# Design review: a minibinder for a Cu(I)-responsive transcriptional regulator

The binding site on this Cu(I)-responsive transcriptional regulator from Betaproteobacteria posed a problem of mixed chemistry. Arginine and lysine side chains lay among histidine, methionine and other partly or wholly nonpolar residues, spread over helices and loops. A binder had to cover that surface while paying the cost of stripping water from its polar groups.

Target sequence: MNIGEAAAAAGVSAKMIRHYEQIGLLPEAERSESGYRLYGDREVSVLRFVRQSRHLGFSVAQIAELIGLWSDSQRTSREVKAVAQRHLADLEEKRREIEQMMDGLSVLVKACHGNDQPHCAILDKLSRGSPAQHQPQQKPQLKKSRAQAEVTSASTSSPIDLMAWMRGVHVHHDAH

Starting binder, 63 residues: GKSVEELTEEEIEEYWEEFKALVLEELRKNGYDVEYYEKMMDDDNKNEPFMKYFFEYIELVLQ

Backbone model:
């Protein structure tokens, strides 16, 4: 099946399938005589495995470890359980950290009157008592990323420059 | 920074539309057939040549 059919069958977008192939999480698919990538039932099964693992919050490195174990006839269930237990402990720690952030913010939200006055318990906490004369004088204007600005500024009037940009994004990065 | 794997499908498509707009505008400025390349980029079976650059674009944006 083609990449669009594999995406529908696995519940993984075509762009993510290509990402997983590019980073080496999946082997490259076989190609048709016309050069299009072809996907079989094995590839769809692996993509579903990746999707389910991502749903549980496993990192790419952990998913690669799980796929390695899944492919290994000599694996033990103890090895698989250890990967999952490490992830569960990490999730439990993140939960505690989120709960602490929510508790702290909830106190500040309850203390702030939410009216038209300038005084606010939230700003008092975040500024940690800084004098009013040290307050910022204007709203920051958040900028586009440097990468996006570089792509825009690299545009030229020449077709050769576009082709060089498309090929040379990697070369320009290395040539620094 | 955020990794590509942490993006939702909606976020991936938003970045794709940004990337596509940049590529098509550059092609337009240089007199290329924008409609031909837009059709190529919109076809998941044909857009593979752009994917390396697209993911490099995302990684630079997320830095």
């Amino acid at each position: 099946m083609n990449i669009g059919e594999a995406a529908a069958a696995a519940g993984v977008s075509a762009k993510m399938i290509r990402h997983y192939e590019q980073i080496g999480l999946l082997p490259e698919a076989e190609r048709s005589e016309s050069g299009y990538r072809l996907y079989g039932d094995r590839e769809v099964s692996v993509l579903r495995f990746v999707r389910q693992s991502r749903h549980l919050g496993f990192s790419v490195a952990q998913i690669a470890e799980l796929i390695g174990l899944w492919s290994d006839s000599q694996r033990t269930s103890r090895e698989v359980k250890a990967v999952a237990q490490r992830h569960l402990a990490d999730l439990e720690e993140k939960r505690r950290e989120i709960e602490q952030m929510m508790d702290g913010l909830s106190v500040l939200v309850k203390a702030c009157h939410g009216n038209d006055q300038p005084h606010c318990a939230i700003l008092d906490k975040l500024s940690r008592g800084s004098p009013a004369q040290h307050q910022p004088q204007q709203k920051p204007q958040l900028k586009k990323s440097r990468a996006q600005a570089e792509v825009t500024s690299a545009s030229t009037s020449s077709p050769i420059d576009l082709m060089a940009w498309m090929r040379g994004v990697h070369v320009h990065h290395d040539a620094h | 920074g955020k990794s590509v794997e942490e993006l939702t499908e909606e976020e991936i498509e938003e970045y794709w539309e940004e990337f596509k707009a940049l590529v098509l505008e550059e092609l337009r400025k240089n007199g290329y057939d924008v409609e031909y390349y837009e059709k190529m980029m919109d076809d998941d079976n044909k857009n593979e040549p752009f994917m390396k650059y697209f993911f490099e674009y995302i990684e630079l944006v997320l830095q």

All structures and binding effects described here were predicted by computation, and none was measured experimentally.

In the starting model, the binder's N-terminal loop lay against target His19, Arg54 and Val60, and its first helix crossed target Lys15 and Met16. Its third helix and the preceding loop faced target Arg18, Arg31, Tyr36 and Arg37. Both helices also met the target's C-terminal tail. Every mutation below was made in the binder, and each variant was built from and compared with the running best, initially the starting design.

## The third helix and the flanking contacts

The variant E9A, M51R, Y53R was predicted to bind far worse. In the starting binder, Glu9 of the first helix grazed target Ser13, while Met51 and Tyr53 of the third helix rested against target Arg18 and against target Met166 and Arg167, respectively. The variant could not be placed reliably on the target. Putting arginines beside arginines may have caused repulsion, but no single mutation could be blamed.

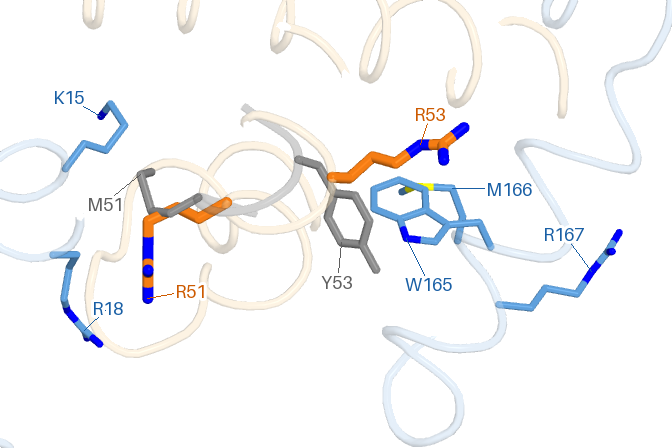
M51R and Y53R near target Lys15, Arg18, Met166 and Arg167, with old side chains in gray, new ones in orange and target residues in blue. Throughout, dashed lines are the polar contacts of just the one model drawn; some don't hold up in repeat predictions, and the text doesn't count them.

Combining E26Q, L27I and D44Q was strongly disfavored by the calculation. On the binder's first helix, Glu26 had brushed target Thr156 and Leu162, and Leu27 had leaned on that same leucine. Binder Asp44, in the loop before the third helix, had contacted target Ala14 and made a backbone hydrogen bond to target Arg18. No dependable model of the complex emerged. Removing negative charge opposite a basic surface was one possible cause.

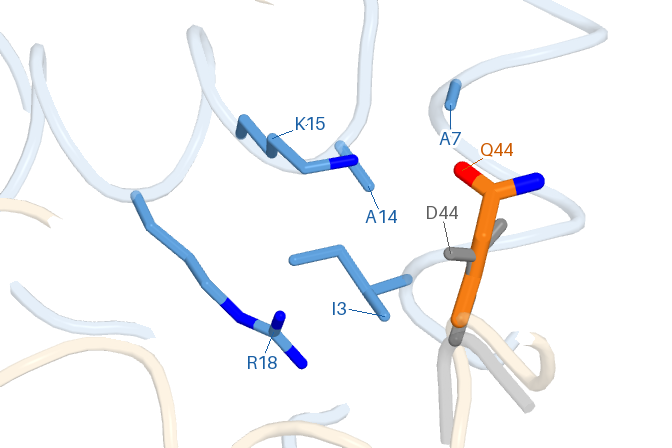
D44Q among target Ile3, Ala7, Ala14, Lys15 and Arg18.

E26S, N45L and F55Y together were predicted to destabilize the complex severely. Besides shortening binder Glu26, they altered two third-helix residues: Asn45, which had lain against target Asn2 and Tyr36, and Phe55, which had covered target Lys15 and His19. Leucine removed a polar amide and tyrosine added a hydroxyl, but the variant's placement was too uncertain to show what mattered. The starting design remained the running best.

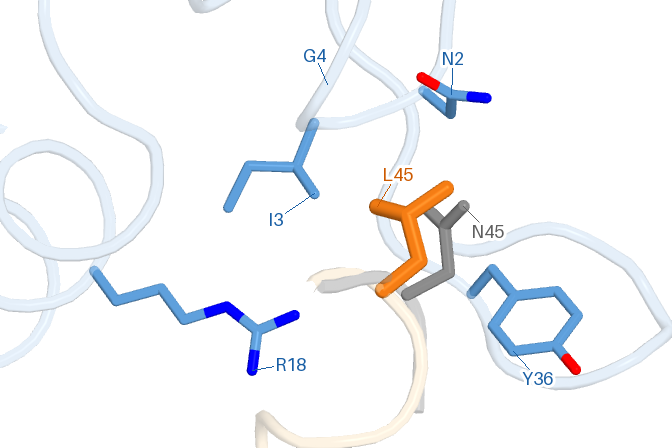
N45L near target Asn2, Arg18 and Tyr36, with the variant laid onto the earlier design's pose.

## The N-terminal loop, the tail and the arginine cluster

The pair E5S and N45E was predicted to stabilize the complex. In the binder's N-terminal loop, Ser5 kept the glutamate's hydrogen bond to target His19 and its backbone hydrogen bond to target Arg54, while giving up packing against target His19 and Val60. Binder Glu45 sat against target Asn2 and Tyr36 as the asparagine had, and binder Phe55 lost contact with target Lys15. No new contact explained the gain, although an acid at position 45 may have suited the basic surroundings. Both mutations were carried forward.

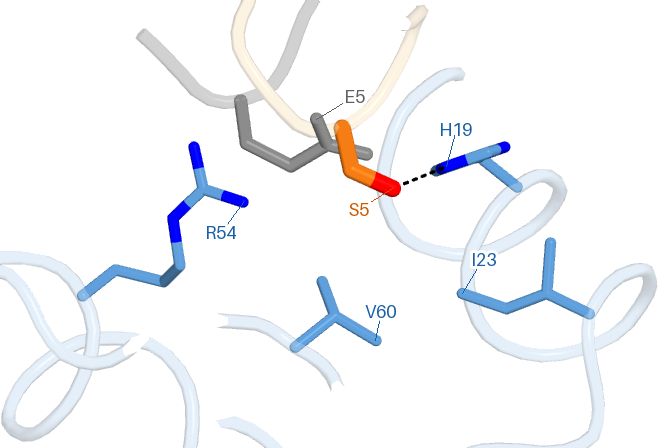
E5S beside target His19, Ile23, Arg54 and Val60.

N30I was predicted to be neutral and was not kept. Binder Asn30, late in the first helix, had hydrogen-bonded to the backbone of target Thr156 in the starting model, but it had no persistent partner in the running best. Isoleucine found none either.

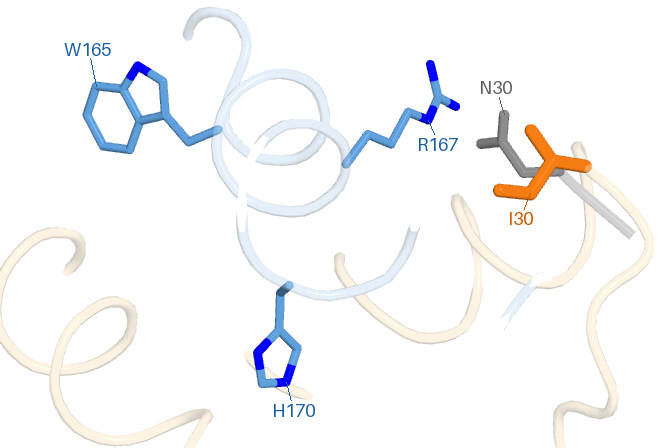
N30I with target Trp165, Arg167 and His170.

The calculation disfavored N30E with E48K. Binder position 30 stayed out of steady contact. Binder Glu48, on the third helix, had formed salt bridges with target Arg18, Arg31 and Arg37, and lysine put a positive charge close to those same arginines. The binder shifted, and its Glu45 gained a hydrogen bond to the backbone of target Ile3. Charge reversal at position 48 was the likeliest cause, though it was not tested alone.

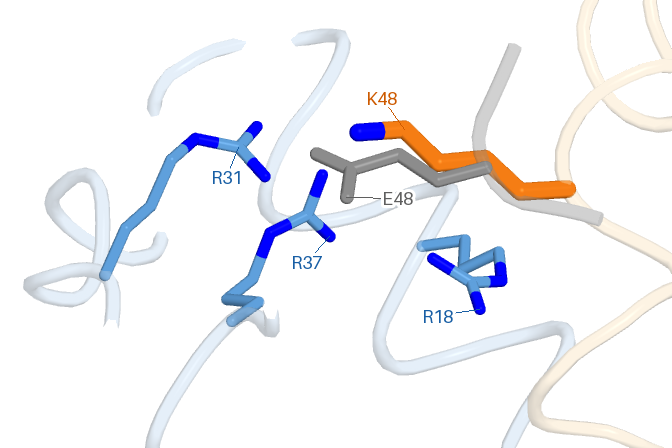
E48K facing target Arg18, Arg31 and Arg37.

E26R left predicted binding about the same and was set aside. Binder Glu26 had rested on target Leu162, and arginine reached both that residue and target Thr156. Since either charge was tolerated, this contact probably relied on the aliphatic part of the side chain, or contributed little.

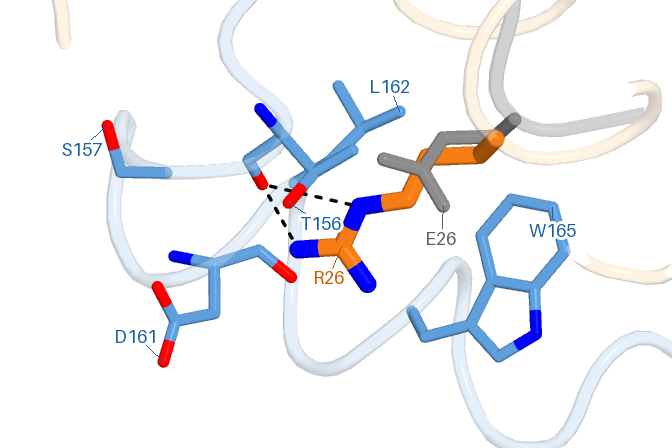
E26R near target Thr156, Asp161, Leu162 and Trp165.

## The Lys15 to His19 helix and its surroundings

F54Y, on the third helix, was neither favored nor disfavored by the calculation. Binder Phe54 had only skimmed target Lys15, and tyrosine held no lasting contact. Elsewhere, binder Ser5 lost its hydrogen bonds, while binder Val4 and Ile12 gained contacts with target His19. The salt bridge to target Lys15 passed from binder Glu13 to binder Asp44. These exchanges may have cancelled out, and phenylalanine was retained.

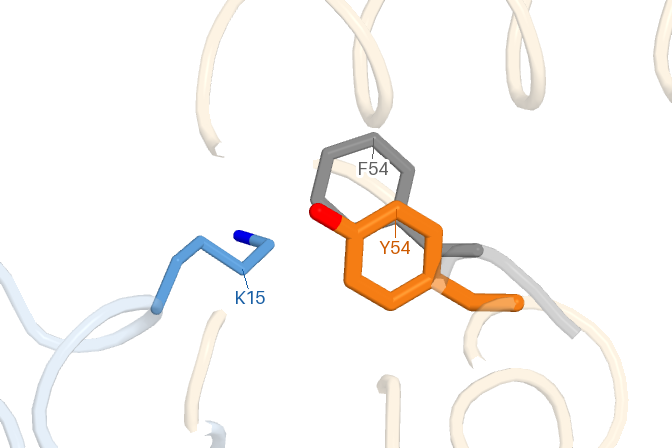
F54Y next to target Lys15.

W16R, Y37S and D44Y were predicted to be highly deleterious as a set. Binder Trp16, on the first helix, had lain along target Lys15, and binder Asp44 had engaged target Ala14 and Arg18. Tyr37, on the binder's second helix, had no regular target partner. The variant had no trustworthy binding arrangement. Plausible causes included a cation beside the target lysine, a bulky ring in the loop, or a weakened binder fold.

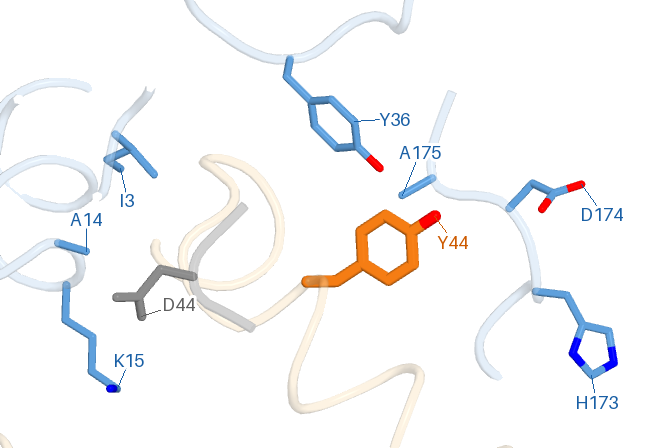
D44Y near target Ile3, Ala14, Lys15 and Tyr36, with the variant superimposed on the earlier design's pose.

With E6R alone, the design was predicted to bind worse. This residue of the binder's N-terminal loop made only glancing contact with target Arg54 before and after, so direct contacts did not explain the loss. Replacing an acid with a base near an arginine may have turned a longer-range attraction into repulsion.

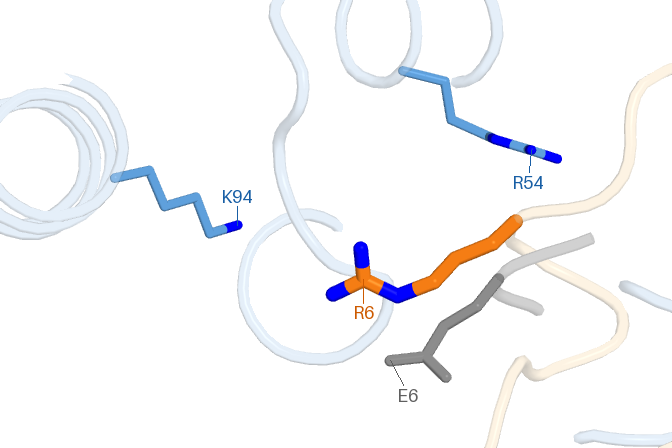
E6R with target Arg54 and Lys94.

I12L with the reversion E45N was predicted to be neutral. On the binder's first helix, Leu12 kept the isoleucine's contacts with target Lys15 and Met16 and added target His19. Binder Asn45 still met target Asn2 but no longer target Tyr36. The binder moved, and its Val4 and Glu6 took over from Ser5 in hydrogen bonding to target His19 and Arg54. Neither mutation was adopted.

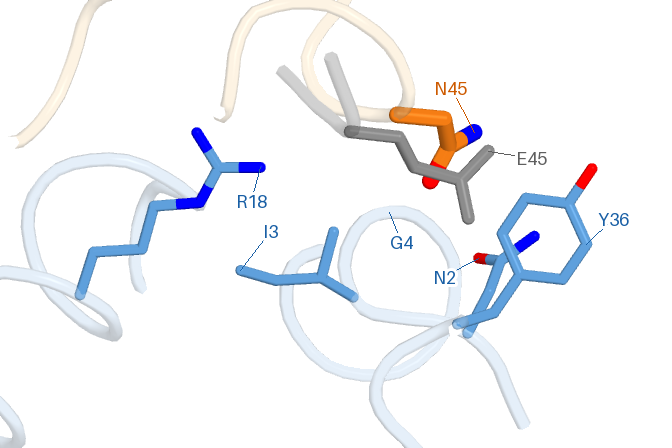
E45N beside target Asn2, Ile3, Arg18 and Tyr36.

The variant L22E, D44Q was predicted to destabilize the complex. Binder Leu22, on the first helix, had lightly touched target Val151 and Leu162, whereas glutamate made no consistent contact. Binder Gln44 preserved the aspartate's contacts with target Ala14 and Arg18, but the binder was displaced and its Phe50 left target Met166. Either a new charge near nonpolar tail residues or the loss of an acid near the basic helix could have been responsible.

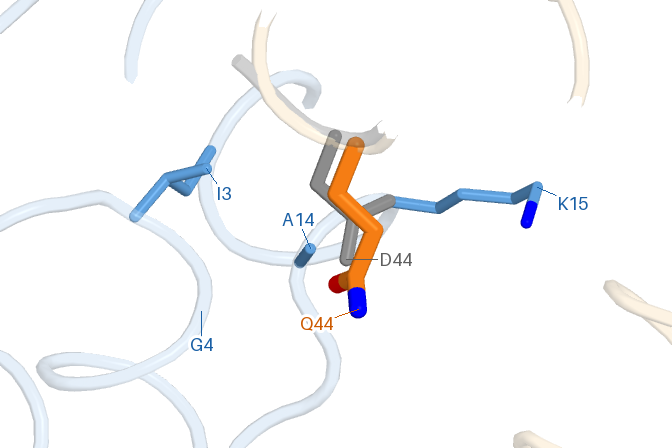
D44Q with target Ile3, Gly4, Ala14 and Lys15.

For E45T with E48S, predicted binding was far worse. Binder Thr45 kept only marginal contact with target Asn2 and Tyr36, and binder Ser48, short and uncharged, lost the salt bridges to target Arg18, Arg31 and Arg37. The repositioned binder gained hydrogen bonds from its Leu7 backbone to target Arg54 and from its Asn47 to target Arg18, which evidently did not compensate. Removing both acids probably cost much of the attraction to this patch.

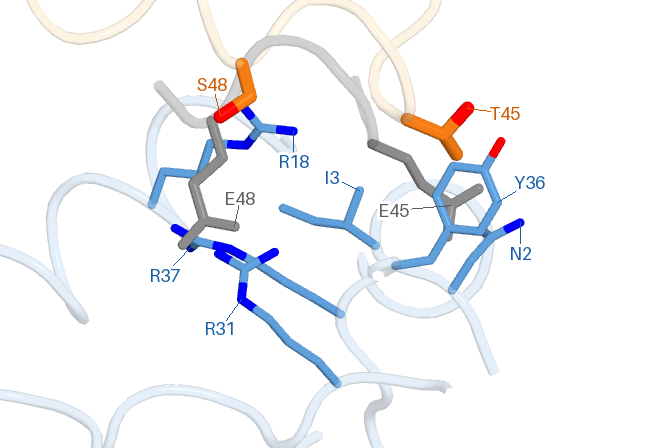
E45T and E48S near target Asn2, Arg18, Arg31, Tyr36 and Arg37.

The single mutation I12M was predicted to be beneficial. Binder Ile12 had contacted target Lys15 and Met16, whereas methionine lay across target Met16 and His19. Its longer, unbranched chain may have fitted this helix face more closely. Reaching that histidine was perhaps not sufficient, since leucine had also done so in a neutral variant. Binder Leu7 replaced Ser5 as the backbone partner of target Arg54, and binder Glu18 and Phe55 gained contacts with target Gln148 and Gln22, respectively. I12M joined E5S and N45E in the running best.

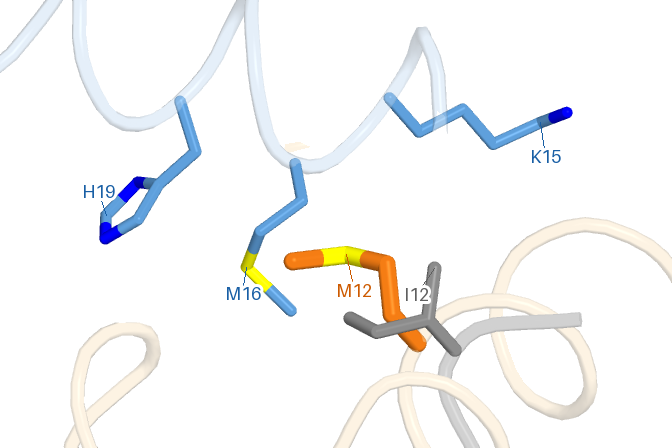
I12M against target Lys15, Met16 and His19.

## Along the third helix and out to the tail

The calculation heavily disfavored the combination V4L, W16Q, Y57V. Val4 in the binder's N-terminal loop had only brushed target His19, as Tyr57 in its third helix had brushed target Ala147 and Met163. Binder Trp16 had made the firmer contact, with target Lys15. The variant could not be docked with confidence. Both variants lacking this tryptophan fared badly, which suggested a role for its ring, but each carried other mutations.

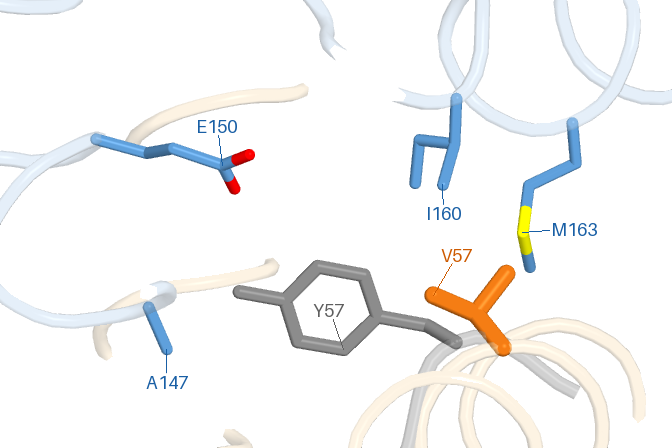
Y57V near target Ala147, Glu150, Ile160 and Met163, with the variant overlaid on the earlier design's pose.

E56D made no appreciable difference to predicted binding. The shorter acid on the binder's third helix contacted target Trp165 in place of target Met163. That tryptophan also gained binder Tyr53 as a neighbor and lost binder Glu26. The trade appeared even, and the running best stood.

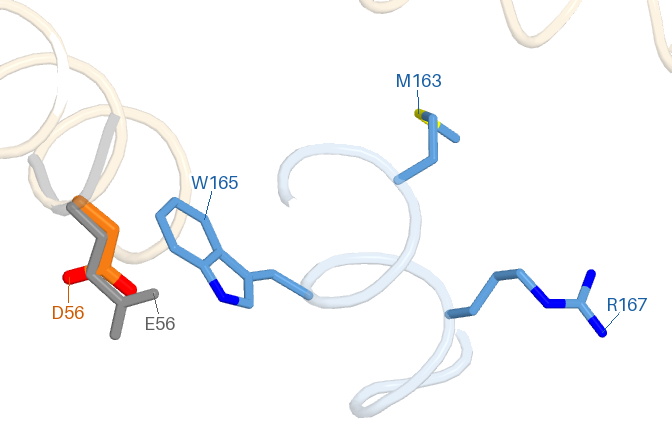
E56D beside target Met163, Trp165 and Arg167.

E13T, N47K and E48D were together predicted to destabilize the complex greatly. On the binder's first helix, Thr13 lost the glutamate's salt bridge to target Lys15. Binder Asn47 had grazed target Arg18, and its lysine replacement brought a positive charge close to target Lys15. Binder Asp48 still formed salt bridges, with target Arg18 and Arg37 instead of Arg18 and Arg31. The binder shifted, and its Asp44 lost the backbone hydrogen bond to target Arg18. Poorer charge matching around the target lysine was a reasonable explanation, though the shorter acid may have contributed.

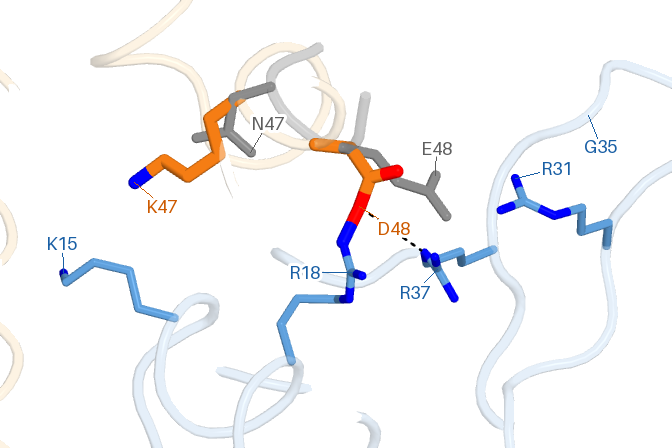
E48D and N47K among target Lys15, Arg18, Arg31 and Arg37.

The variant S5A, N47Q, E56D was predicted to bind better. Binder Ser5 had by then been lying against target Val60, whereas alanine made a backbone hydrogen bond to target His19. Binder Gln47, one methylene longer than asparagine, turned a faint contact with target Arg18 into packing and a hydrogen bond. Binder Asp56 lost the glutamate's contact with target Met163. Among other changes, binder Asp44 reached target Gly4 and binder Met51 reached target Lys15. Because E56D alone had been neutral, the gain more likely came from position 5 or 47, or both. All three mutations were carried forward.

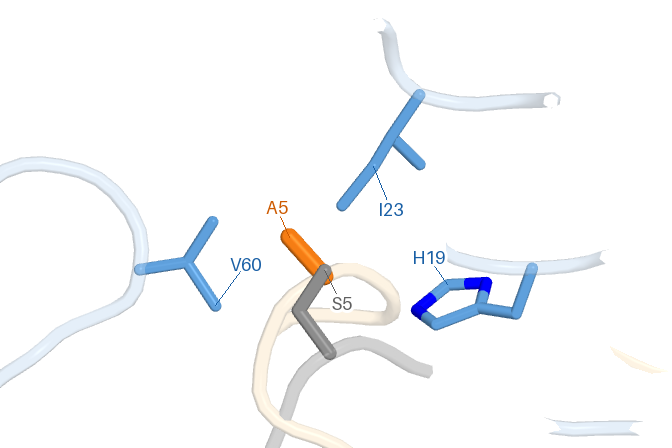
S5A near target His19, Ile23 and Val60.

L22I was predicted to be neutral. Binder Leu22 had been in slight contact with target Leu162, and isoleucine settled against target Val151. As the binder moved, its Leu27, Tyr32 and Gln47 met target Met166, Met163 and Lys15, respectively. The added contacts brought no computed advantage, and leucine stayed.

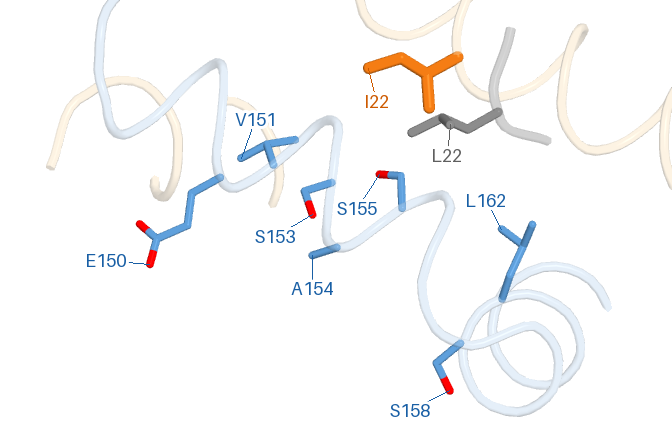
L22I with target Glu150, Val151, Ala154 and Leu162.

## The interface as a whole

The best design overall carried E5A (by way of serine), I12M, N45E, N47Q and E56D. It was predicted to bind far better than the starting design, and its interface was modelled with confidence.

Final binder: GKSVAELTEEEMEEYWEEFKALVLEELRKNGYDVEYYEKMMDDDEKQEPFMKYFFDYIELVLQ

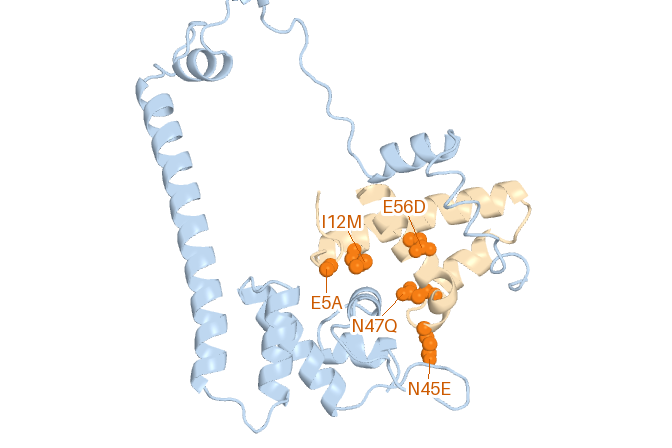
The final complex, with the target in pale blue, the binder in pale orange and side chains that differ from the start as orange spheres.

The predictions favored a binder that met the target's basic residues with acids and neutral hydrogen-bonding groups. Binder Glu48 bridged target Arg18, Arg31 and Arg37, binder Gln47 hydrogen-bonded to target Arg18, and binder Glu13 paired with target Lys15. Binder Asp44 and Glu45 added negative charge nearby, although asparagine at position 45 was tolerated in one variant. Most of this evidence came from combined mutations, so it supported the pattern more firmly than any one residue.

The calculation also favored nonpolar cover over the target helix from Lys15 to Gln22. Flexible methionine at binder position 12 was the only gain isolated to one mutation, and binder Trp16, Met51 and Phe55 completed that surface. The binder's N-terminal loop held target His19 and Arg54 through its backbone, and a small side chain sufficed at position 5. Single mutations facing the target's tail, at binder positions 22, 26, 30 and 56, changed little.

The predictions argued against positive charge at binder position 6 and, less directly, at positions 16, 47, 48, 51 and 53. They also disfavored every variant that replaced binder Trp16, Asp44 or Glu48. The preferred binder kept an aromatic ring against the target's lysine, methionine across the neighboring helix face and glutamate in the arginine cluster.